Scientist: What surface does this 85-residue minibinder cover on its target, a DUF4252 domain-containing protein from Flavobacteriaceae?

The target sequence is: MKFVVGLICSLALWGASTDISELRKTYPKANASEQVTDKLFTELSPISKTDDAVLVAYKGAISTLKAKYAQGLRNKKDFFKSGAELIEYAVATKPKNIEIRCIRLSVQENSPKVVGYKENIEEDKGFLLHNFANVSSEEIREFVKNYAMQSSVFDASEKQLFSGR

The starting binder is: SEEEDLEEVLWQAFELEMGLPKTEEEERAVEEKLFEIVRNAAKRGASKEFYEKVEKKTDLALDELEGSAKKLLEEFREFVEELKN

A model of the two together, with the target as the first chain:
């Protein structure tokens, strides 16, 4: 009835913090892979609004991607709406965080027009363009640059701003 | 209600755009559901405003669709316009 001694390793894994560096590298692959989306959804399941706003934003984004793969319209609706709510909460919590703005931009770029979650594309695009030069974290700079270079939201001259110095 | 019908149209269109790749039969099933929604709304005397909102959602989806799903949704769009008029 009680835990066996062998479950101590399971508890340690449960209590381990999400590795944000690895999450940052893996997230861009999720749009094209149900397996990656499911893996990240599971890893982010313990994250709540009381956690780091960046992790909340990633959970929100992965939840919107779960809508792509979910069976049934109610499930798709629930995943997308709950994901968007988490993203908006994260932005409201740390509105000057470029990683969170990049996450919202990526979700809104990839969401269908019919859902109506595209109102912040120009706002977040402008935020990235204005603030990229001031980002000190190399990992965050690389995350934003890699998104911008592959995104259709930015034109060729704008993309040069991310690839230049 | 008209609001419930409109929301169902939205999520059926979402299924065509963001859902998993579909066979032609699966795409047809989505389209048949769309037709059913608006035919039933017409039987209940749906407003011109309802049809205009359906047209707007359909046009948003058509802007992003390609291939057979786009063609099927274009047929639906024409049907809604006929019901509106």
């Amino acid at each position: 009835m009680k835990f066996v001694v062998g479950l101590i390793c399971s508890l340690a894994l449960w209590g381990a913090s999400t590795d944000i560096s690895e999450l940052r590298k893996t997230y861009p692959k999720a749009n094209a892979s149900e397996q990656v989306t499911d893996k990240l959804f599971t890893e982010l399941s313990p994250i709540s609004k009381t956690d780091d706003a960046v992790l909340v934003a990633y959970k929100g984004a992965i939840s919107t991607l779960k809508a792509k793969y979910a069976q049934g319209l109610r499930n798709k609706k629930d995943f997308f709406k709950s994901g968007a709510e988490l993203i908006e909460y994260a932005v409201a919590t740390k509105p000057k965080n470029i990683e969170i703005r990049c996450i919202r931009l990526s979700v809104q770029e990839n969401s269908p027009k019919v859902v109506g979650y595209k109102e912040n594309i120009e706002e977040d695009k402008g935020f990235l363009l204005h603030n990229f030069a001031n980002v000190s974290s190399e990992e965050i700079r690389e995350f934003v640059k890699n998104y911008a270079m592959q995104s259709s939201v930015f034109d060729a001259s704008e993309k040069q701003l991310f690839s230049g110095r | 209600s008209e609001e419930e019908d409109l929301e169902e149209v939205l999520w059926q269109a979402f299924e065509l755009e963001m859902g998993l790749p579909k066979t032609e039969e699966e795409e047809r099933a989505v389209e048949e559901k769309l037709f059913e929604i608006v035919r039933n709304a017409a039987k209940r005397g749906a407003s011109k405003e309802f049809y205009e909102k359906v047209e707007k959602k359909t046009d948003l989806a058509l802007d992003e669709l390609e291939g057979s799903a786009k063609k099927l949704l274009e047929e639906f769009r024409e049907f809604v316009e006929e019901l509106k008029n």

Colleague: It covers a hydrophobic patch ringed by lysines. One side includes target A67, K68, L73, K76, K77 and F80, and the other runs from P112 to V115. Binder helix 1 spans both, while helix 3 meets the second. All structures and binding effects here come from computational prediction, not laboratory measurement.

Scientist: What does E to Y at binder position 15 do?

Colleague: It scores below the start. On helix 1, glutamate forms a salt bridge with target K76, which neutral tyrosine cannot do. The variant has no reliable placement, so the cause is uncertain.

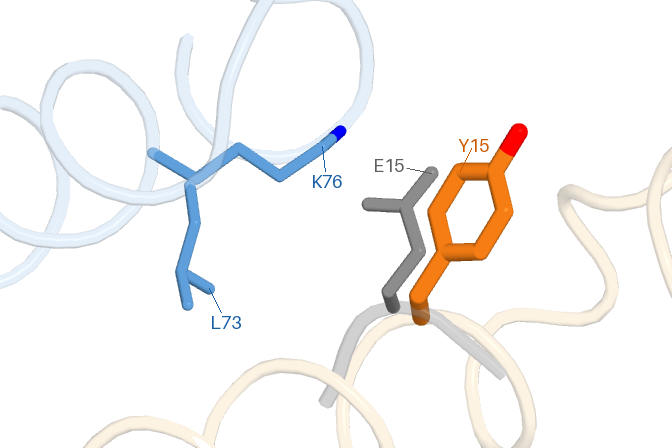
E to Y at position 15 near target L73 and K76, with the old side chain gray, the new one orange and target residues blue. Only one of the repeated predictions is pictured each time, with dashes for its possible hydrogen bonds; the description keeps to bonds found in a majority of the models.

Scientist: And L to M at position 60?

Colleague: Predicted binding is weaker than for the start. This helix 3 leucine rests against target K113 and V114. Methionine is longer and more flexible, but no trustworthy pose shows whether that matters.

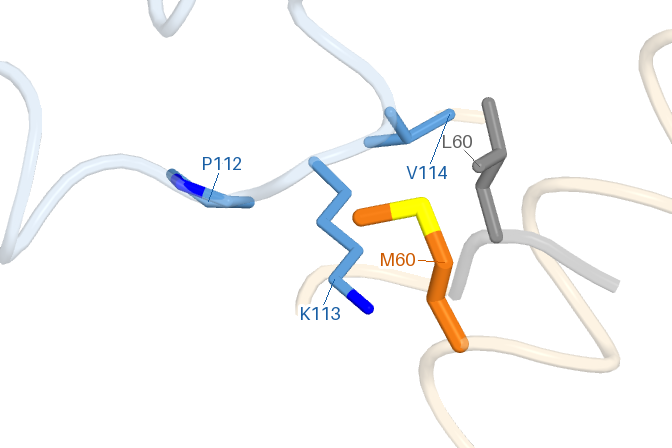
L to M at position 60, overlaid on the earlier pose, with target P112, K113 and V114.

Scientist: What about F to Y at position 14?

Colleague: That replacement is predicted to impair binding. Phenylalanine reaches from helix 1 to target A67, K76, F80, P112 and V115. An added hydroxyl may be hard to accommodate in this particular design, though the variant's placement is unresolved.

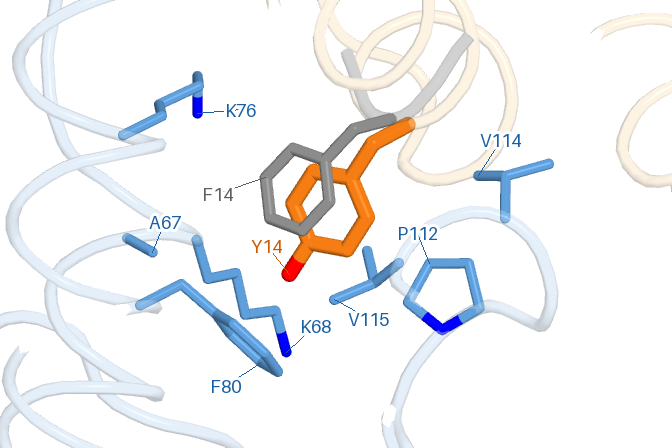
F to Y at position 14 among target A67, K76, F80, P112 and V115.

Scientist: How does L to I at position 10 fare?

Colleague: It scores above the start and becomes the best design so far. Leucine touches only target V114, whereas isoleucine also reaches V115, suggesting that its branching fits the valine pair better. Along helix 1, binder E17 gains packing and a backbone hydrogen bond with target V114, and binder F14 trades target F80 for K68. Binder E7 loses its salt bridge to target K77, and binder L20 leaves target Y69.

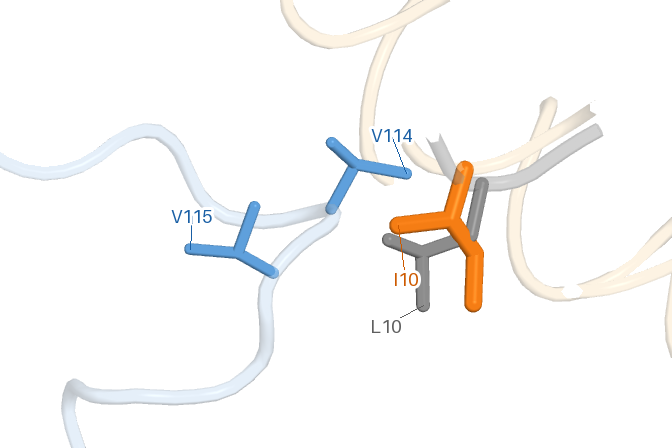
L to I at position 10 beside target V114 and V115.

Scientist: With I10 kept, what about E to A at position 64?

Colleague: Predicted binding is much weaker. The helix 3 glutamate lies against target K113 and hydrogen-bonds to its backbone. Alanine's methyl group cannot make that bond, which may be why no convincing pose emerges.

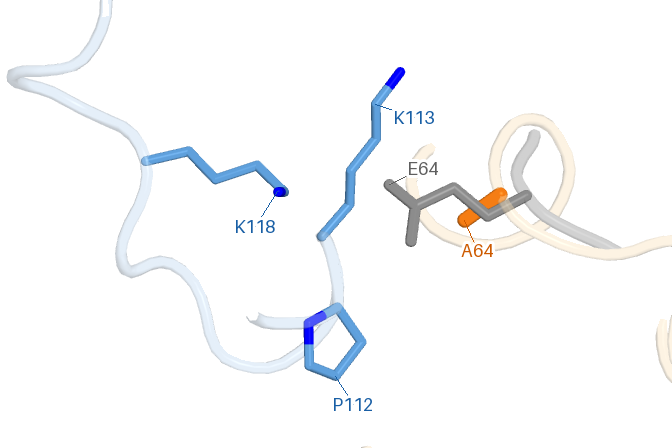
E to A at position 64, overlaid on the earlier pose, with target P112, K113 and K118.

Scientist: And K to E at position 57?

Colleague: It scores far below the best design so far. This helix 3 lysine packs against target V114 and hydrogen-bonds to its backbone. The new contacts are uncertain, but swapping a hydrogen-bond donor for an acceptor plausibly breaks that link.

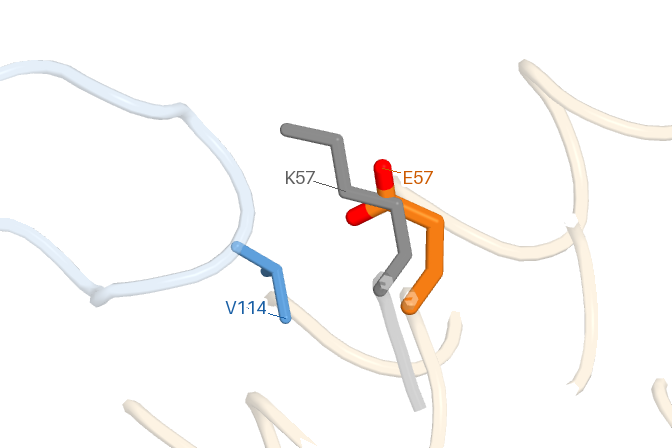
K to E at position 57 beside target V114.

Scientist: What happens with D to Y at position 63?

Colleague: It is predicted to impair binding greatly. Aspartate on helix 3 pairs with the positive charge of target K113. Losing that salt bridge or adding bulk could be responsible, though the variant cannot be placed reliably.

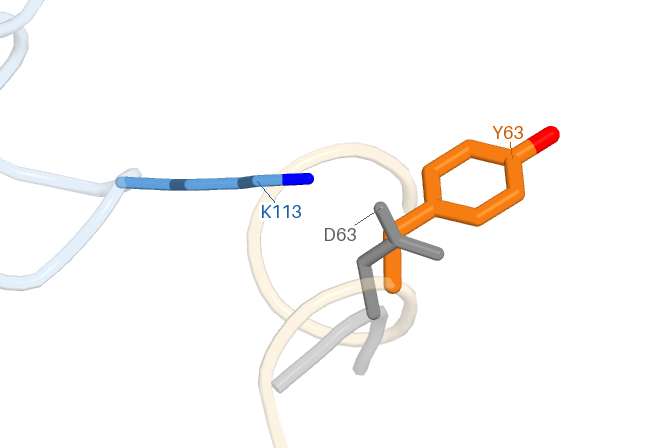
D to Y at position 63, overlaid on the earlier pose, with target K113.

Scientist: How about I to Y at position 10?

Colleague: Predicted binding is far weaker. Isoleucine fits against target V114 and V115, where a long aromatic side chain may be too large. No dependable pose is available to confirm that.

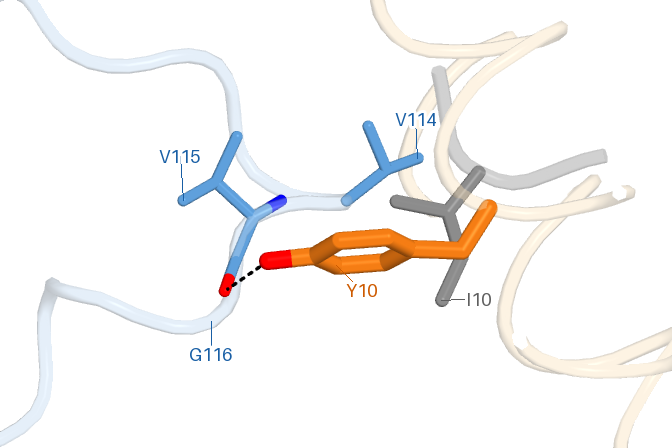
I to Y at position 10 near target V114, V115 and G116.

Scientist: And E to W at position 15?

Colleague: This variant scores far below the best design so far. Tryptophan still touches target K76, but without the salt bridge. Binder E17 also loses its hold on target V114, although binder E7 regains its bridge to target K77. Together with the tyrosine result, this suggests that large rings suit position 15 poorly.

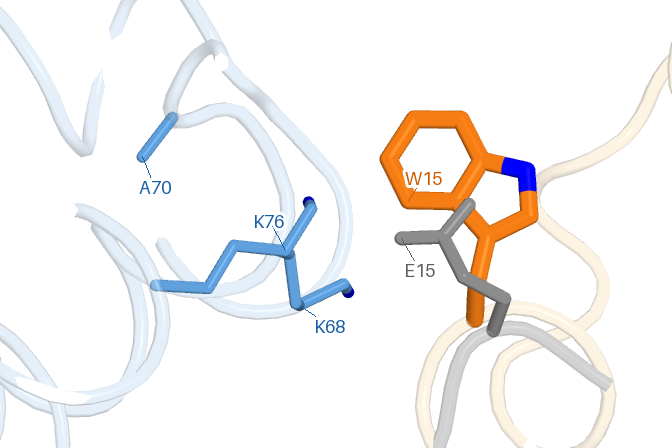
E to W at position 15 near target K68, A70 and K76.

Scientist: What does Q to L at position 12 do?

Colleague: Predicted binding is much stronger, making this the best design so far. In the I10 design, this helix 1 glutamine has no consistent target contact. Leucine settles against target L73, probably helping to shield that hydrophobic side chain from water. The salt bridge from binder E15 to target K76 disappears, so it seems dispensable here.

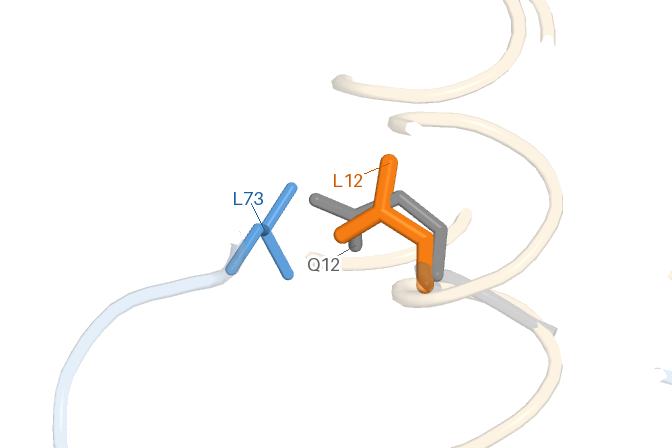
Q to L at position 12 beside target L73.

Scientist: Carrying I10 and L12 forward, what about L to E at position 60?

Colleague: It scores about level, so leucine stays. Both side chains touch target K113, while binder E17 loses its contacts with target V114. A negative charge near the lysine might compensate, but no new salt bridge appears.

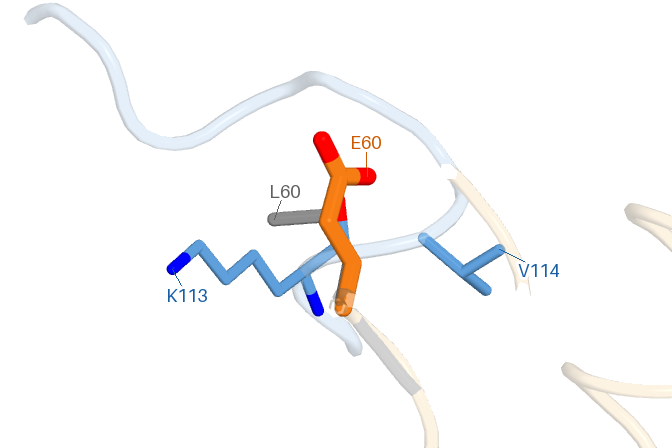
L to E at position 60 beside target K113 and V114.

Scientist: And W to K at position 11?

Colleague: That is predicted to impair binding severely. The helix 1 tryptophan spans target L73, K76, K77, F80 and V115, while lysine reaches only G72, L73 and K76. The binder shifts, its E7 and I10 leaving target K77 and V115 for L73. The broad ring probably holds it across both sides of the patch, and a positive charge may be unwelcome among the target's lysines.

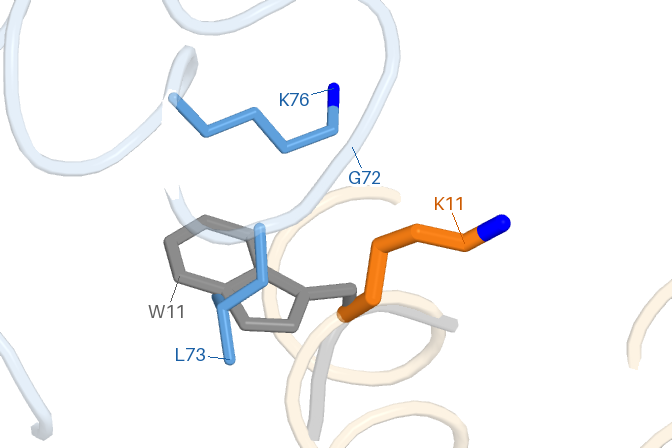
W to K at position 11, with the old binder overlaid on the new pose, near target G72, L73 and K76.

Scientist: How does I to Y at position 10 fare with L12 present?

Colleague: It scores far below the best design so far. Isoleucine's packing against target V114 and V115 again gives way to an uncertain placement, consistent with limited room there.

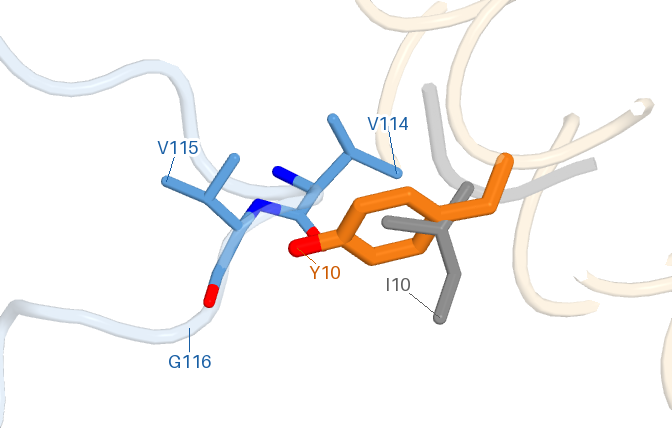
I to Y at position 10 with target V114, V115 and G116.

Scientist: What about A to F at position 13?

Colleague: Predicted binding is essentially unchanged, and alanine stays. Either residue touches target V114 from helix 1. The ring finds no additional partner, and binder E17 loses its contacts with that valine, so one interaction may simply substitute for another.

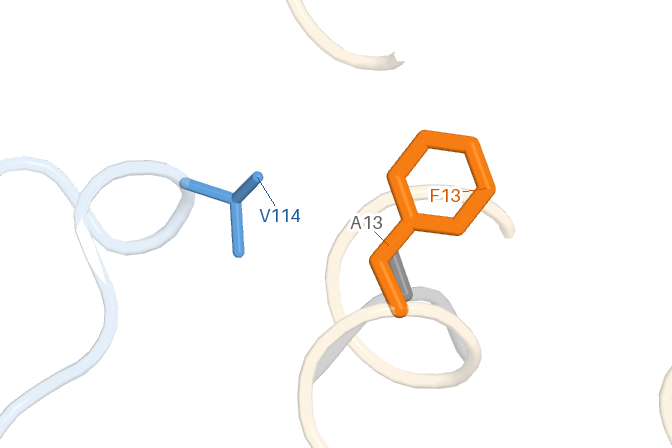
A to F at position 13 beside target V114.

Scientist: And E to M at position 17?

Colleague: It scores about the same, so glutamate remains. Methionine preserves the packing against target P112 and V114 but lacks the hydrogen bond to the V114 backbone. That suggests the bond adds little, or that a more hydrophobic side chain makes up for it.

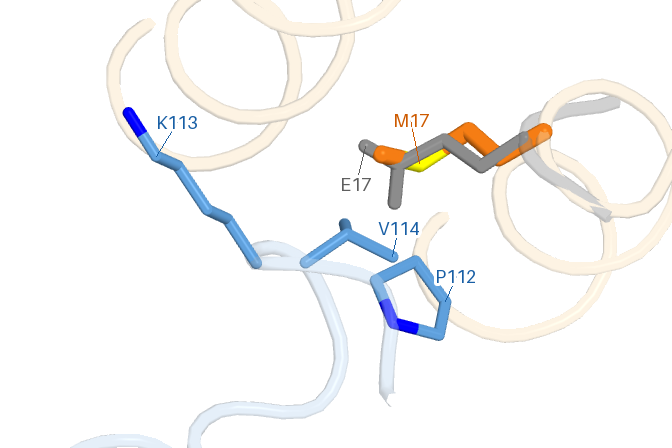
E to M at position 17 near target P112, K113 and V114.

Scientist: What does F to Y at position 14 do alongside I10 and L12?

Colleague: Here it is predicted to improve binding, and it is kept. Tyrosine retains phenylalanine's contacts with target A67, K68, K76, P112 and V115 and adds a hydrogen bond to the K68 backbone. Binder E64 also gains contact with target P112. Since the same replacement scores below the start when made alone, the other changes may seat the ring where its hydroxyl finds a partner. No variant separates their roles in this.

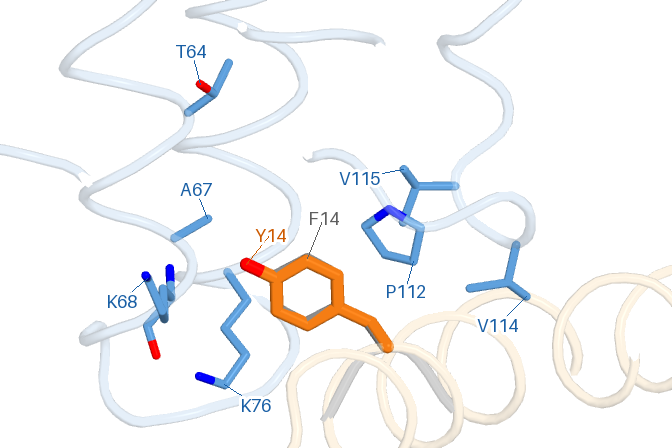
F to Y at position 14 among target A67, K68, K76, P112 and V115.

Scientist: Which design is best overall?

Colleague: The one combining L to I at position 10, Q to L at position 12 and F to Y at position 14. It scores far above the start, and its interface is predicted with confidence.

Its sequence is: SEEEDLEEVIWLAYELEMGLPKTEEEERAVEEKLFEIVRNAAKRGASKEFYEKVEKKTDLALDELEGSAKKLLEEFREFVEELKN

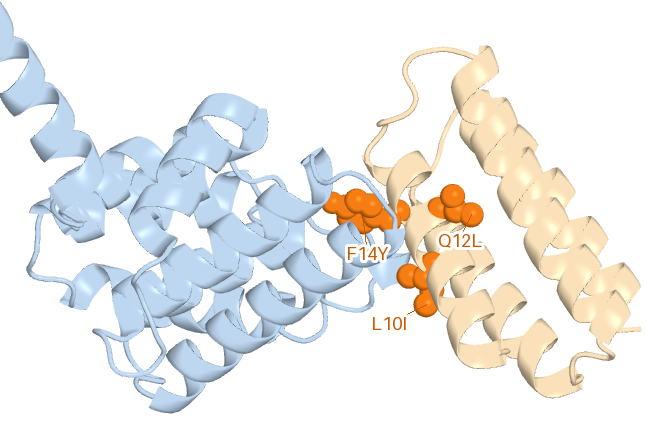
The whole final complex, with the target pale blue, the binder pale orange and the side chains that differ from the start as orange spheres.

Scientist: So what does this target want from a binder?

Colleague: The predictions favor a closely fitted hydrophobic face on helix 1. That means isoleucine at 10 against target V114 and V115, tryptophan at 11 across the patch, and leucine at 12 on target L73. With those present, they prefer tyrosine at 14, bonding to the backbone of target K68.

On helix 3 they favor polar links: lysine at 57 to the backbone of target V114, aspartate at 63 to the charge of target K113, and glutamate at 64 to that lysine's backbone.

Phenylalanine at 13, methionine at 17 and glutamate at 60 are each tolerated without gain, although methionine at 60 is disfavored in the starting design. The predictions argue against tyrosine at 10, lysine at 11, large aromatic rings at 15, and giving up any of the three polar links on helix 3.